The target is a protein from Natronoarchaeum that contains an intracellular proteinase inhibitor BsuPI domain. The binder is a 72-residue minibinder with three helices.

Target sequence: MRRIYESDALRRGEEPHEPSDEDDDVAGNRLPTMLDWGGVSKLFVPTSLRDRAITVDVETERETYAPGEPVAIRVRMRNRAPVPIAIPTPTPVRWDWTVDGVRQDARVDDVDPPDRKEHLTFARSETKAFSRTWRQTFKTGDREWTDAEEGRHEIAAFVDVDSPEERGLYASAKIEIRP

Starting binder: SMKFLADILALYAMPMTNHAIGLAAKANGIELTEAEKQVYQPMSEEEKQEFKELMPDLLAEFEERMEREAAQ

Computed backbone of the complex, before any changes:
């Protein structure tokens, strides 16, 4: 009973059958020793520099909002290097965003992400863009929400690693809620 | 530290070597697959510009590290 995974790049069918790490390099006779450099390059960038090639930016549509007004947020993460990069993450969350330090995608009410390591991967020179909306509420319990207060709020986005701010994998923007 | 500098130099050399291989493949009529392009395709002008900006940023960080080490 084997789980196969191939690249399949040409046909992405999931099918279990082959065994080894060197999956059938069926079309690999052209540059065989170099074929998997895209995957290997993600891991061969010097570890101390992978973080430095990745930038994170967060923007909001405006700086000031009325109470209850949805806040549109754009997050961009850019690989500045002309090689693929993968950032290991301790869980499948990979990246998240917060408002005033409260996580929004991986909320901690009663749901912990699996303790399974994953990667946030970037193709060479790739920019990832994400859109989120903050409804000016905080989840305070399983099905309980409270409205955000008027005043200043900080929206942050980051790659979900240990110490993302020290590693340069973090960005923030401030908004104000005023009547 | 000197390890950080060595890592910077390795990062600088990696795409140059890879892209030279891609140019050689093109000169020999070999068309790269999409996976091979991720490694071997020469840099676009936009990629060159971004890479030119990345290397000085890393070297500046190296100099800051050396200054902290010297300052104790």
């Amino acid at each position: 009973m084997r789980r196969i995974y191939e690249s399949d790049a040409l046909r992405r069918g999931e099918e279990p059958h082959e065994p080894s790490d060197e999956d059938d390099d069926v079309a690999g006779n052209r540059l065989p020793t170099m074929l998997d450099w895209g995957g290997v390059s993600k891991l061969f960038v010097p570890t101390s520099l992978r973080d430095r090639a990745i930038t994170v930016d967060v923007e909001t549509e405006r700086e000031t909002y009325a109470p209850g007004e949805p806040v549109a947020i754009r997050v961009r993460m850019r690989n500045r290097a002309p090689v693929p990069i993968a950032i290991p993450t301790p869980t499948p969350v990979r990246w998240d965003w917060t408002v005033d330090g409260v996580r929004q995608d991986a909320r901690v009410d009663d749901v912990d992400p699996p303790d399974r390591k994953e990667h946030l991967t970037f193709a060479r020179s790739e920019t990832k863009a994400f859109s989120r909306t903050w409804r000016q509420t905080f989840k305070t319990g399983d099905r309980e929400w409270t409205d955000a207060e008027e005043g200043r709020h900080e929206i942050a986005a980051f790659v979900d690693v240990d110490s993302p701010e020290e590693r340069g994998l973090y960005a923030s923007a401030k908004i104000e809620i005023r009547p | 530290s000197m390890k950080f500098l060595a890592d910077i130099l390795a990062l600088y050399a990696m795409p140059m070597t890879n892209h030279a291989i891609g140019l050689a493949a093109k000169a020999n009529g070999i068309e790269l697959t999409e996976a091979e392009k991720q490694v071997y395709q020469p840099m676009s002008e936009e990629e060159k510009q971004e890479f030119k900006e990345l290397m000085p940023d890393l070297l500046a960080e190296f100099e800051e590290r050396m200054e902290r080490e010297a300052a104790q």

The target's site has a largely nonpolar surface, formed by F44, V45, P46, L49 and A53 together with the loop from A81 to P84. Target arginines R52, R78, R80 and R124 add positive charge. All structures and effects on binding here come from computation, and none is measured. Each step mutates the baseline, meaning the best design so far, and is compared with it.

Step 1 is L59F, and relative to the baseline, predicted binding deteriorates. Binder L59, in helix 3, has no stable contact with the target, and the variant cannot be placed with confidence. The larger ring may disturb the binder's own packing, but there are no contacts to test that idea. The starting design remains the baseline.

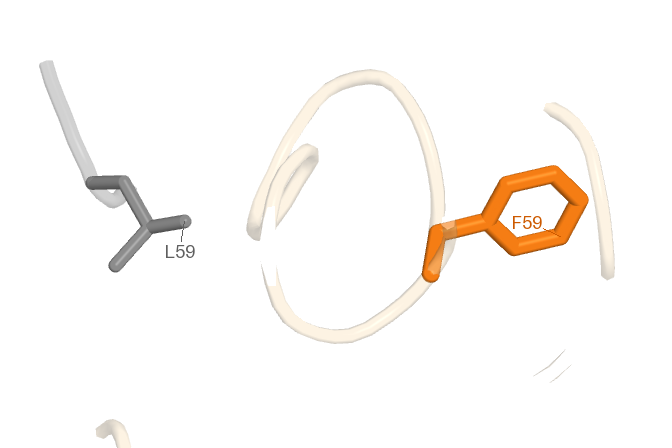
L59F laid onto the earlier pose, with the old side chain gray and the new one orange; target residues, blue in these close-ups, are too distant to be drawn here. Here and below, any dashes link polar atoms that lie close in one sampled model; the description keeps to bonds found in a majority of the models.

Step 2, the P15V/L59F pair, seems to hurt predicted binding. In helix 1, binder P15 rests on target P82, whereas valine only grazes target P82 and V83. Binder F59 makes no lasting contact. Elsewhere, binder F4 leaves target L49, and binder D57 loses its salt bridge to target R80. Since L59F is unfavorable alone, the loss cannot be pinned on the valine. Neither mutation is kept.

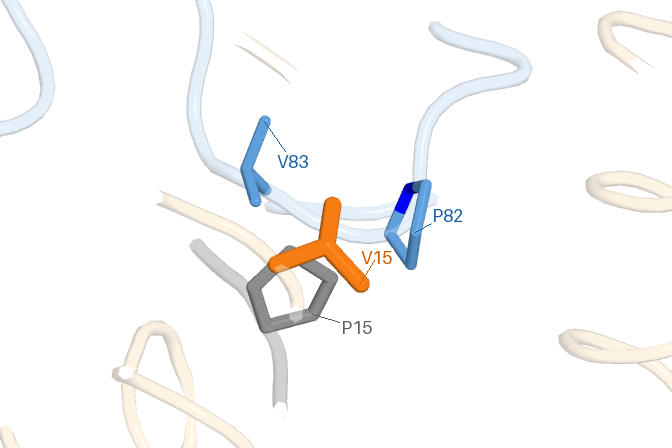
P15V with target P82 and V83, the old binder laid onto the new pose.

In step 3, L11F is predicted to favor binding when applied to the baseline. The leucine in binder helix 1 packs against target L49, while phenylalanine reaches target V45 and A81 as well. The broader ring probably covers this nonpolar patch more fully, enough to outweigh the backbone hydrogen bonds that binder K37 and Q38 lose with target R124. L11F joins the baseline.

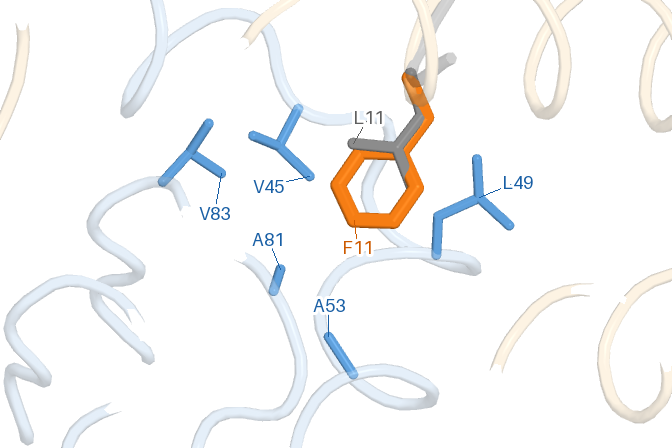
L11F with target V45, L49, A53, A81 and V83.

Step 4 is A6G, and computed binding deteriorates sharply. Neither residue at this helix 1 position holds a contact with the target. Nearby, however, binder F11 loses target A81 and binder P15 loses target V83. Glycine's flexibility tends to destabilize helices, so it may loosen the one that presents these side chains. A6 stays.

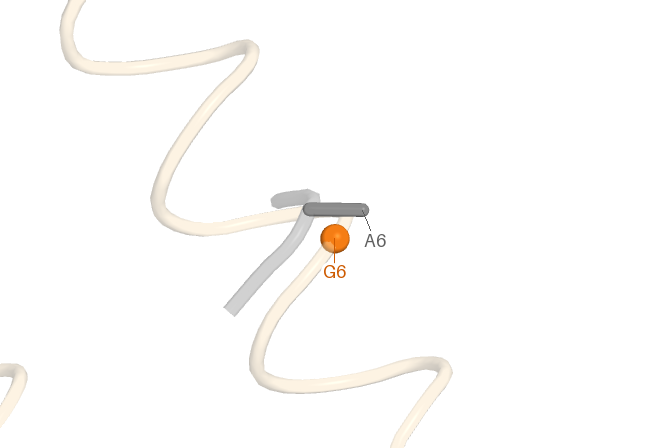
A6G, with no target residue near enough to draw.

Step 5, the E47D mutation, seems to hurt predicted binding badly. From helix 3, binder E47 forms a salt bridge with target R124, hydrogen-bonds to target S125, and packs against target P82 and S125. With aspartate, no reliable pose emerges. The charge is the same but the side chain is one carbon shorter, which suggests that reach matters here. E47 stays.

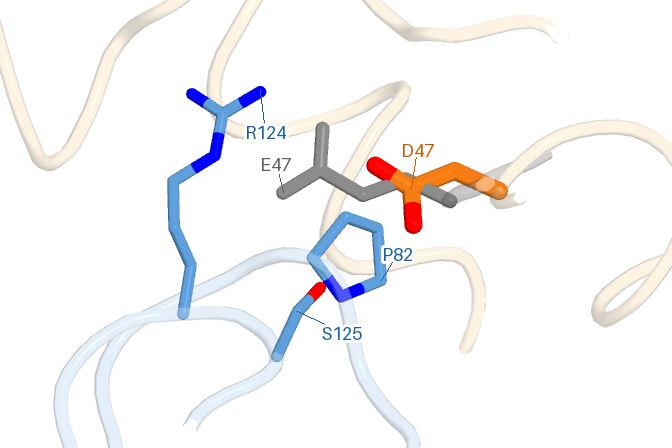
E47D laid onto the earlier pose, with target P82, R124 and S125.

In step 6, R65K is expected to disfavor binding. Binder R65, late in helix 3, only brushes target S48, and lysine has no persistent partner. Binder Y40 also loses its packing on target G38. The positive charge is preserved, and such small shifts offer no clear explanation. The mutation is dropped.

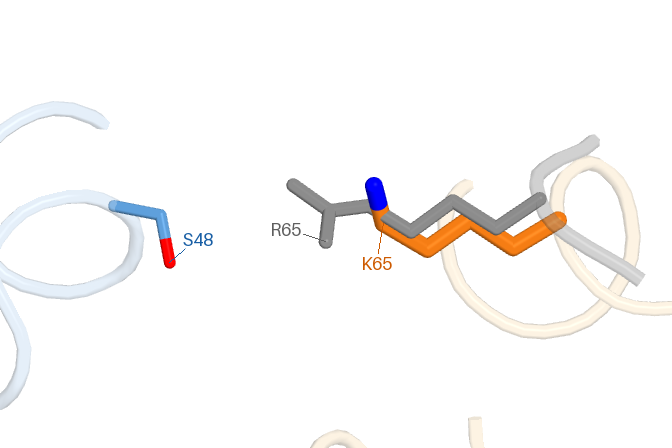
R65K with target S48.

Step 7 is Y40L, and modelled binding deteriorates relative to the baseline. Binder Y40, in helix 2, hydrogen-bonds to the backbone of target L35, G38 and G39 and packs against L35 and G38. Leucine gives up all of this and just skims target R124. This stretch of target backbone seems better served by a long side chain with a polar tip. Y40 stays.

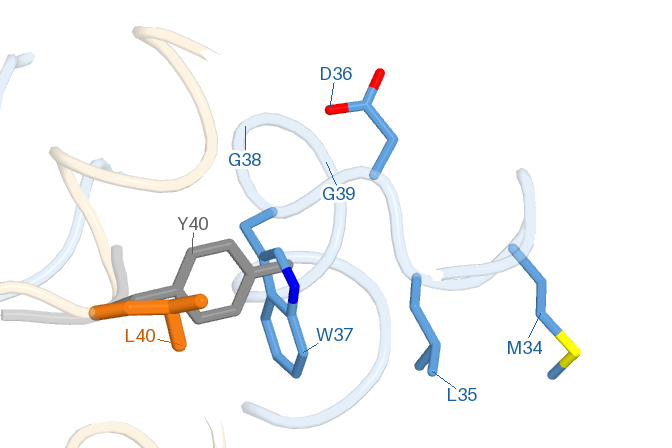
Y40L with the target segment from M34 to G39.

Step 8, the M16Q/E67A pair, seems to do next to nothing to predicted binding. Neither binder position, in helix 1 and helix 3 respectively, engages the target before or after. Elsewhere, gains and losses appear to balance: binder M14 picks up target W37, for example, while binder P15 loses target V83. The baseline is unchanged.

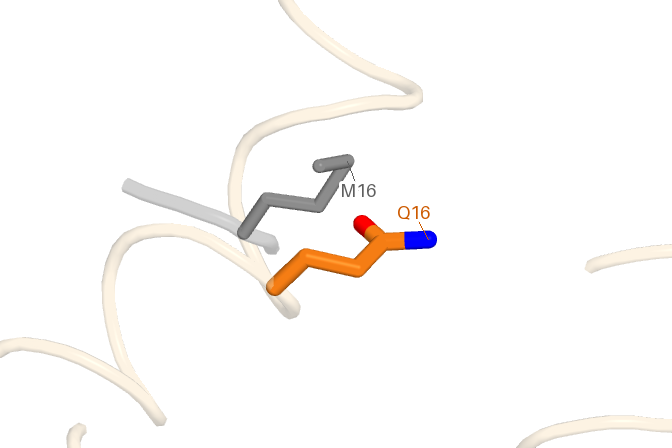
M16Q, with no target residue in drawing range.

In step 9, F4Q is predicted to disfavor binding strongly. Binder F4, near the start of helix 1, packs against target L49, and the polar glutamine does not hold that contact. Further along, binder F11, M14 and P15 lose target A81, V45 and V83, respectively. The ring plausibly anchors the helix on the nonpolar surface. Binder K37 and Q38 regain their backbone hydrogen bonds with target R124, but these do not compensate. F4 stays.

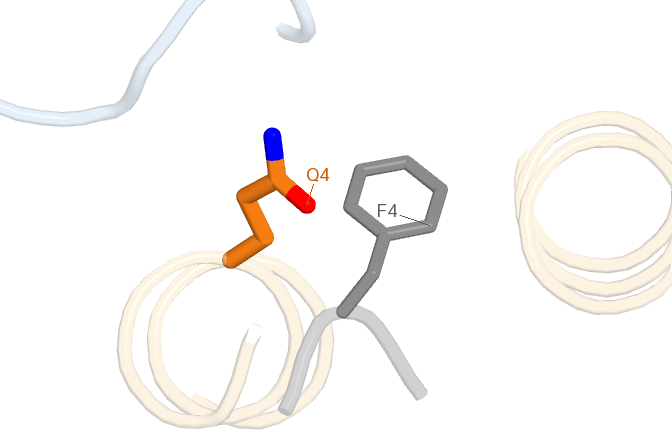
F4Q, the old binder laid onto the new pose, with no target residue close enough to draw.

Step 10 is E61Q, and predicted binding deteriorates steeply. Binder E61, in helix 3, lies against target R52 and forms a salt bridge with it. Glutamine has almost the same shape but no charge, and it hardly meets the arginine. Binder F11 and M14 also lose some packing. The closeness of this substitution points to the negative charge as the useful feature. E61 stays.

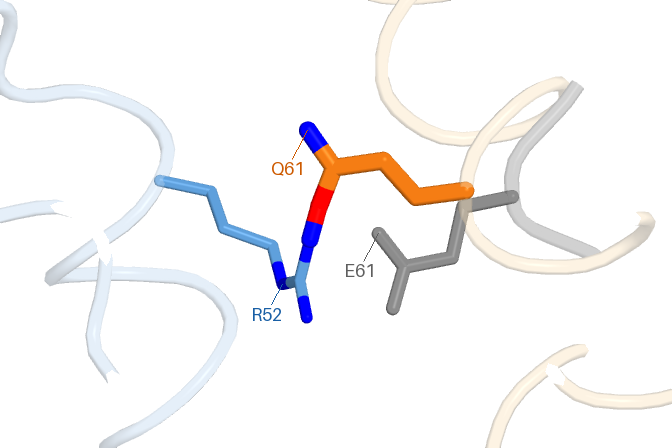
E61Q with target R52.

Step 11, the A25G/Q41L pair, seems to make little difference to computed binding. Binder position 25, in helix 1, trades a marginal contact with target L35 for one with target L31. Binder position 41, in the loop after helix 2, keeps its backbone hydrogen bond with target R124. A bond made through the backbone can survive a new side chain, which may explain the tolerance. Neither mutation is adopted.

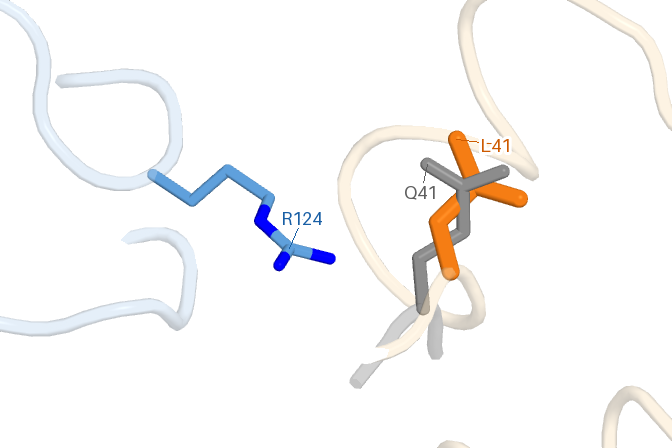
Q41L with target R124.

In step 12, P15V/K48M is predicted to favor binding. Binder V15 packs against target P82 but gives up the proline's contact with target V83. Binder position 48, in helix 3, has no regular target partner as lysine or methionine. The pose shifts: binder F4 and D7 meet target S48 and D7 packs against target L49, while binder M14, Y40 and E47 each lose some packing. Valine restores a backbone NH to helix 1, and methionine may help the binder pack internally, but neither is tested alone and the credit cannot be divided. Both join L11F in the baseline.

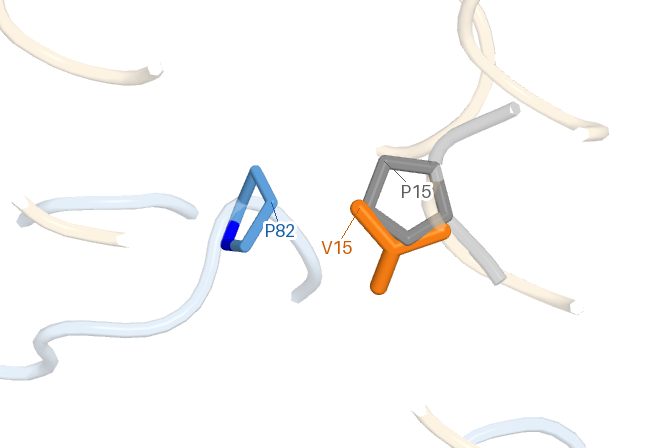
P15V with target P82, the old binder laid onto the new pose.

Step 13 is M14L/V39K, and predicted binding is essentially unchanged. In helix 1, binder L14 packs against target F44 as the methionine does, so either nonpolar side chain seems adequate. In helix 2, binder V39 also packs against target F44, whereas lysine only skirts target S41 and R124. The pose shifts again, with no net benefit, and the pair is set aside.

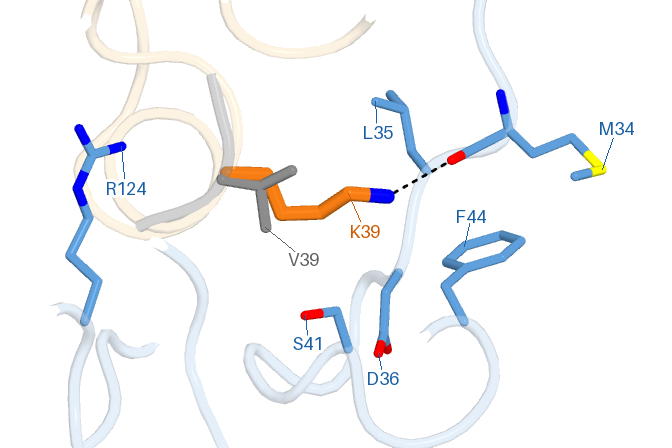
V39K with target residues including S41, F44 and R124, the old binder laid onto the new pose.

Step 14, the L23K mutation, seems to leave modelled binding where it is. Neither side chain at this helix 1 position has a sustained target contact, though nearby binder I21 gains one with target L31. The position probably tolerates a charge because it lies outside the interface. The baseline keeps L23.

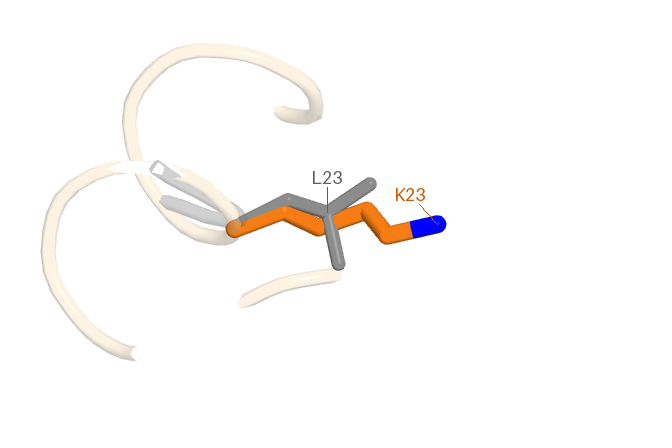
L23K, the old binder laid onto the new pose, with no target residue near enough to show.

In step 15, E47T/L54S is expected to disfavor binding heavily. Binder E47 pairs with target R124 and S125, and binder L54 packs against target A53 and R80. The short, polar replacements retain none of these helix 3 contacts, and binder E50, between them, loses its packing on target R78 and R80. The result fits the need for reach inferred from E47D, although the share due to L54S is unknown. Both mutations are discarded.

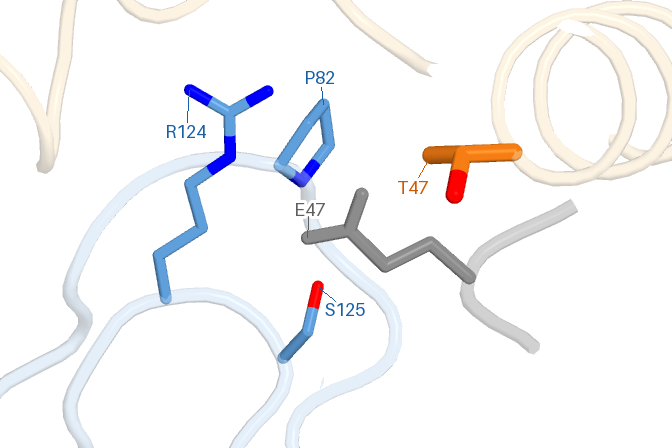
E47T with target P82, R124 and S125.

Step 16 is F11H/A35G, and computed binding deteriorates. Binder F11 covers target V45, L49 and A81. Histidine keeps only L49 of these and adds a hydrogen bond to the backbone of target F44. Binder G35, in helix 2, grazes target W37, where alanine has no stable contact. A smaller, more polar ring probably suits the patch less well, in line with the gain from L11F, but the glycine may also contribute by loosening its helix. Neither is kept.

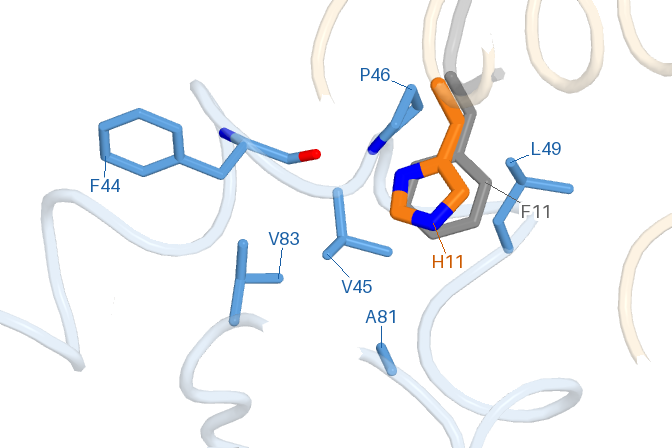
F11H with target F44, V45, P46, L49, A81 and V83.

Step 17, the P56D mutation, seems to help predicted binding. Neither residue at binder position 56 holds a target contact. Nearby, binder L54 gains packing on target A81, while a few contacts elsewhere lapse, including that of binder I8 with target L49. Removing a proline from within helix 3 may let it sit better, and the added negative charge may complement the target's arginines. The contacts establish neither explanation. P56D joins the baseline.

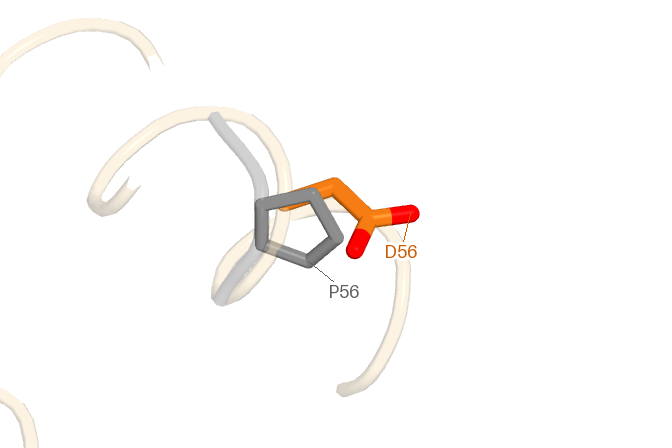
P56D, with no target residue close enough to appear.

In step 18, K37R is predicted to be roughly binding-neutral. Either residue in binder helix 2 makes a backbone hydrogen bond with target R124. The swap preserves both that bond and the positive charge, which probably explains the lack of effect. K37 stays.

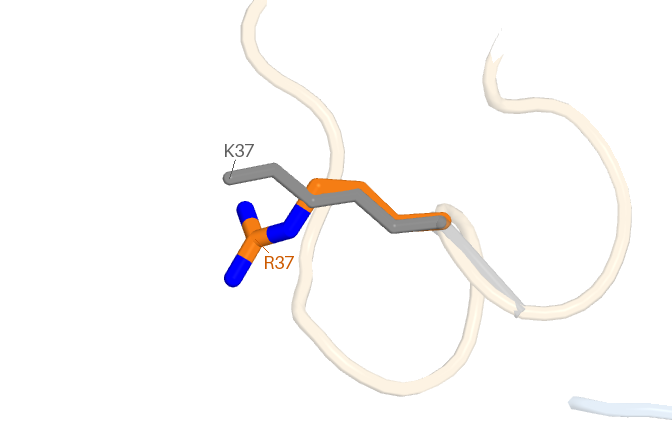
K37R, the old binder laid onto the new pose, with no target residue in drawing range.

The best design overall carries L11F/P15V/K48M/P56D. Its predicted binding is far better than that of the starting design, and its interface is modelled with confidence.

Final binder: SMKFLADILAFYAMVMTNHAIGLAAKANGIELTEAEKQVYQPMSEEEMQEFKELMDDLLAEFEERMEREAAQ

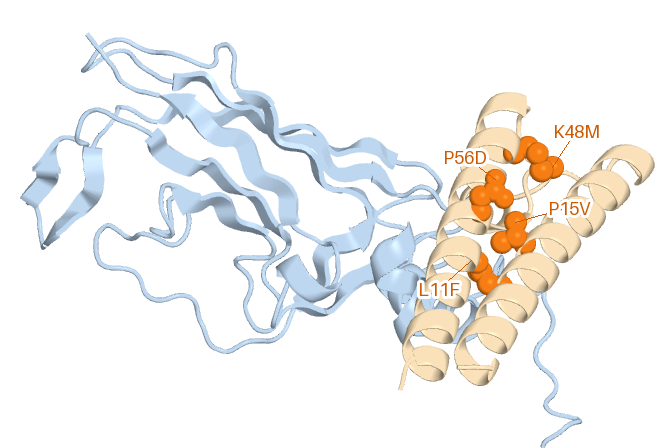
The whole final complex, with the target pale blue, the binder pale orange, and side chains that differ from the start as orange spheres.

Against this target, the predictions favor large nonpolar side chains on helix 1, with binder F4 on target L49 and binder F11 across target V45 and L49. Binder V15, M43 and F51 cover target P82, while binder L54 and L58 extend the packing over target A53, A81 and L49. Of these, positions 4 and 11 have the most direct support.

The predictions also favor acidic residues along helix 3, facing the target's arginines. Binder E47 appears to need its full length to reach target R124 and S125, and binder E61 its charge to pair with target R52. Binder E50 and D57 add salt bridges to target R78 and R80, though neither is tested by mutation. Binder positions 37, 38 and 41 meet target R124 through backbone hydrogen bonds, and 37 and 41 tolerate the replacements tried. Aspartate is preferred to proline at binder position 56.

The changes to avoid in the binder, by these predictions, are polar replacements at position 4 and probably 11, a shorter side chain at 47, and loss of the charge at 61. A6G, Y40L, L59F and R65K are also disfavored, so even positions with little or no packing in the final interface cannot be assumed free to change.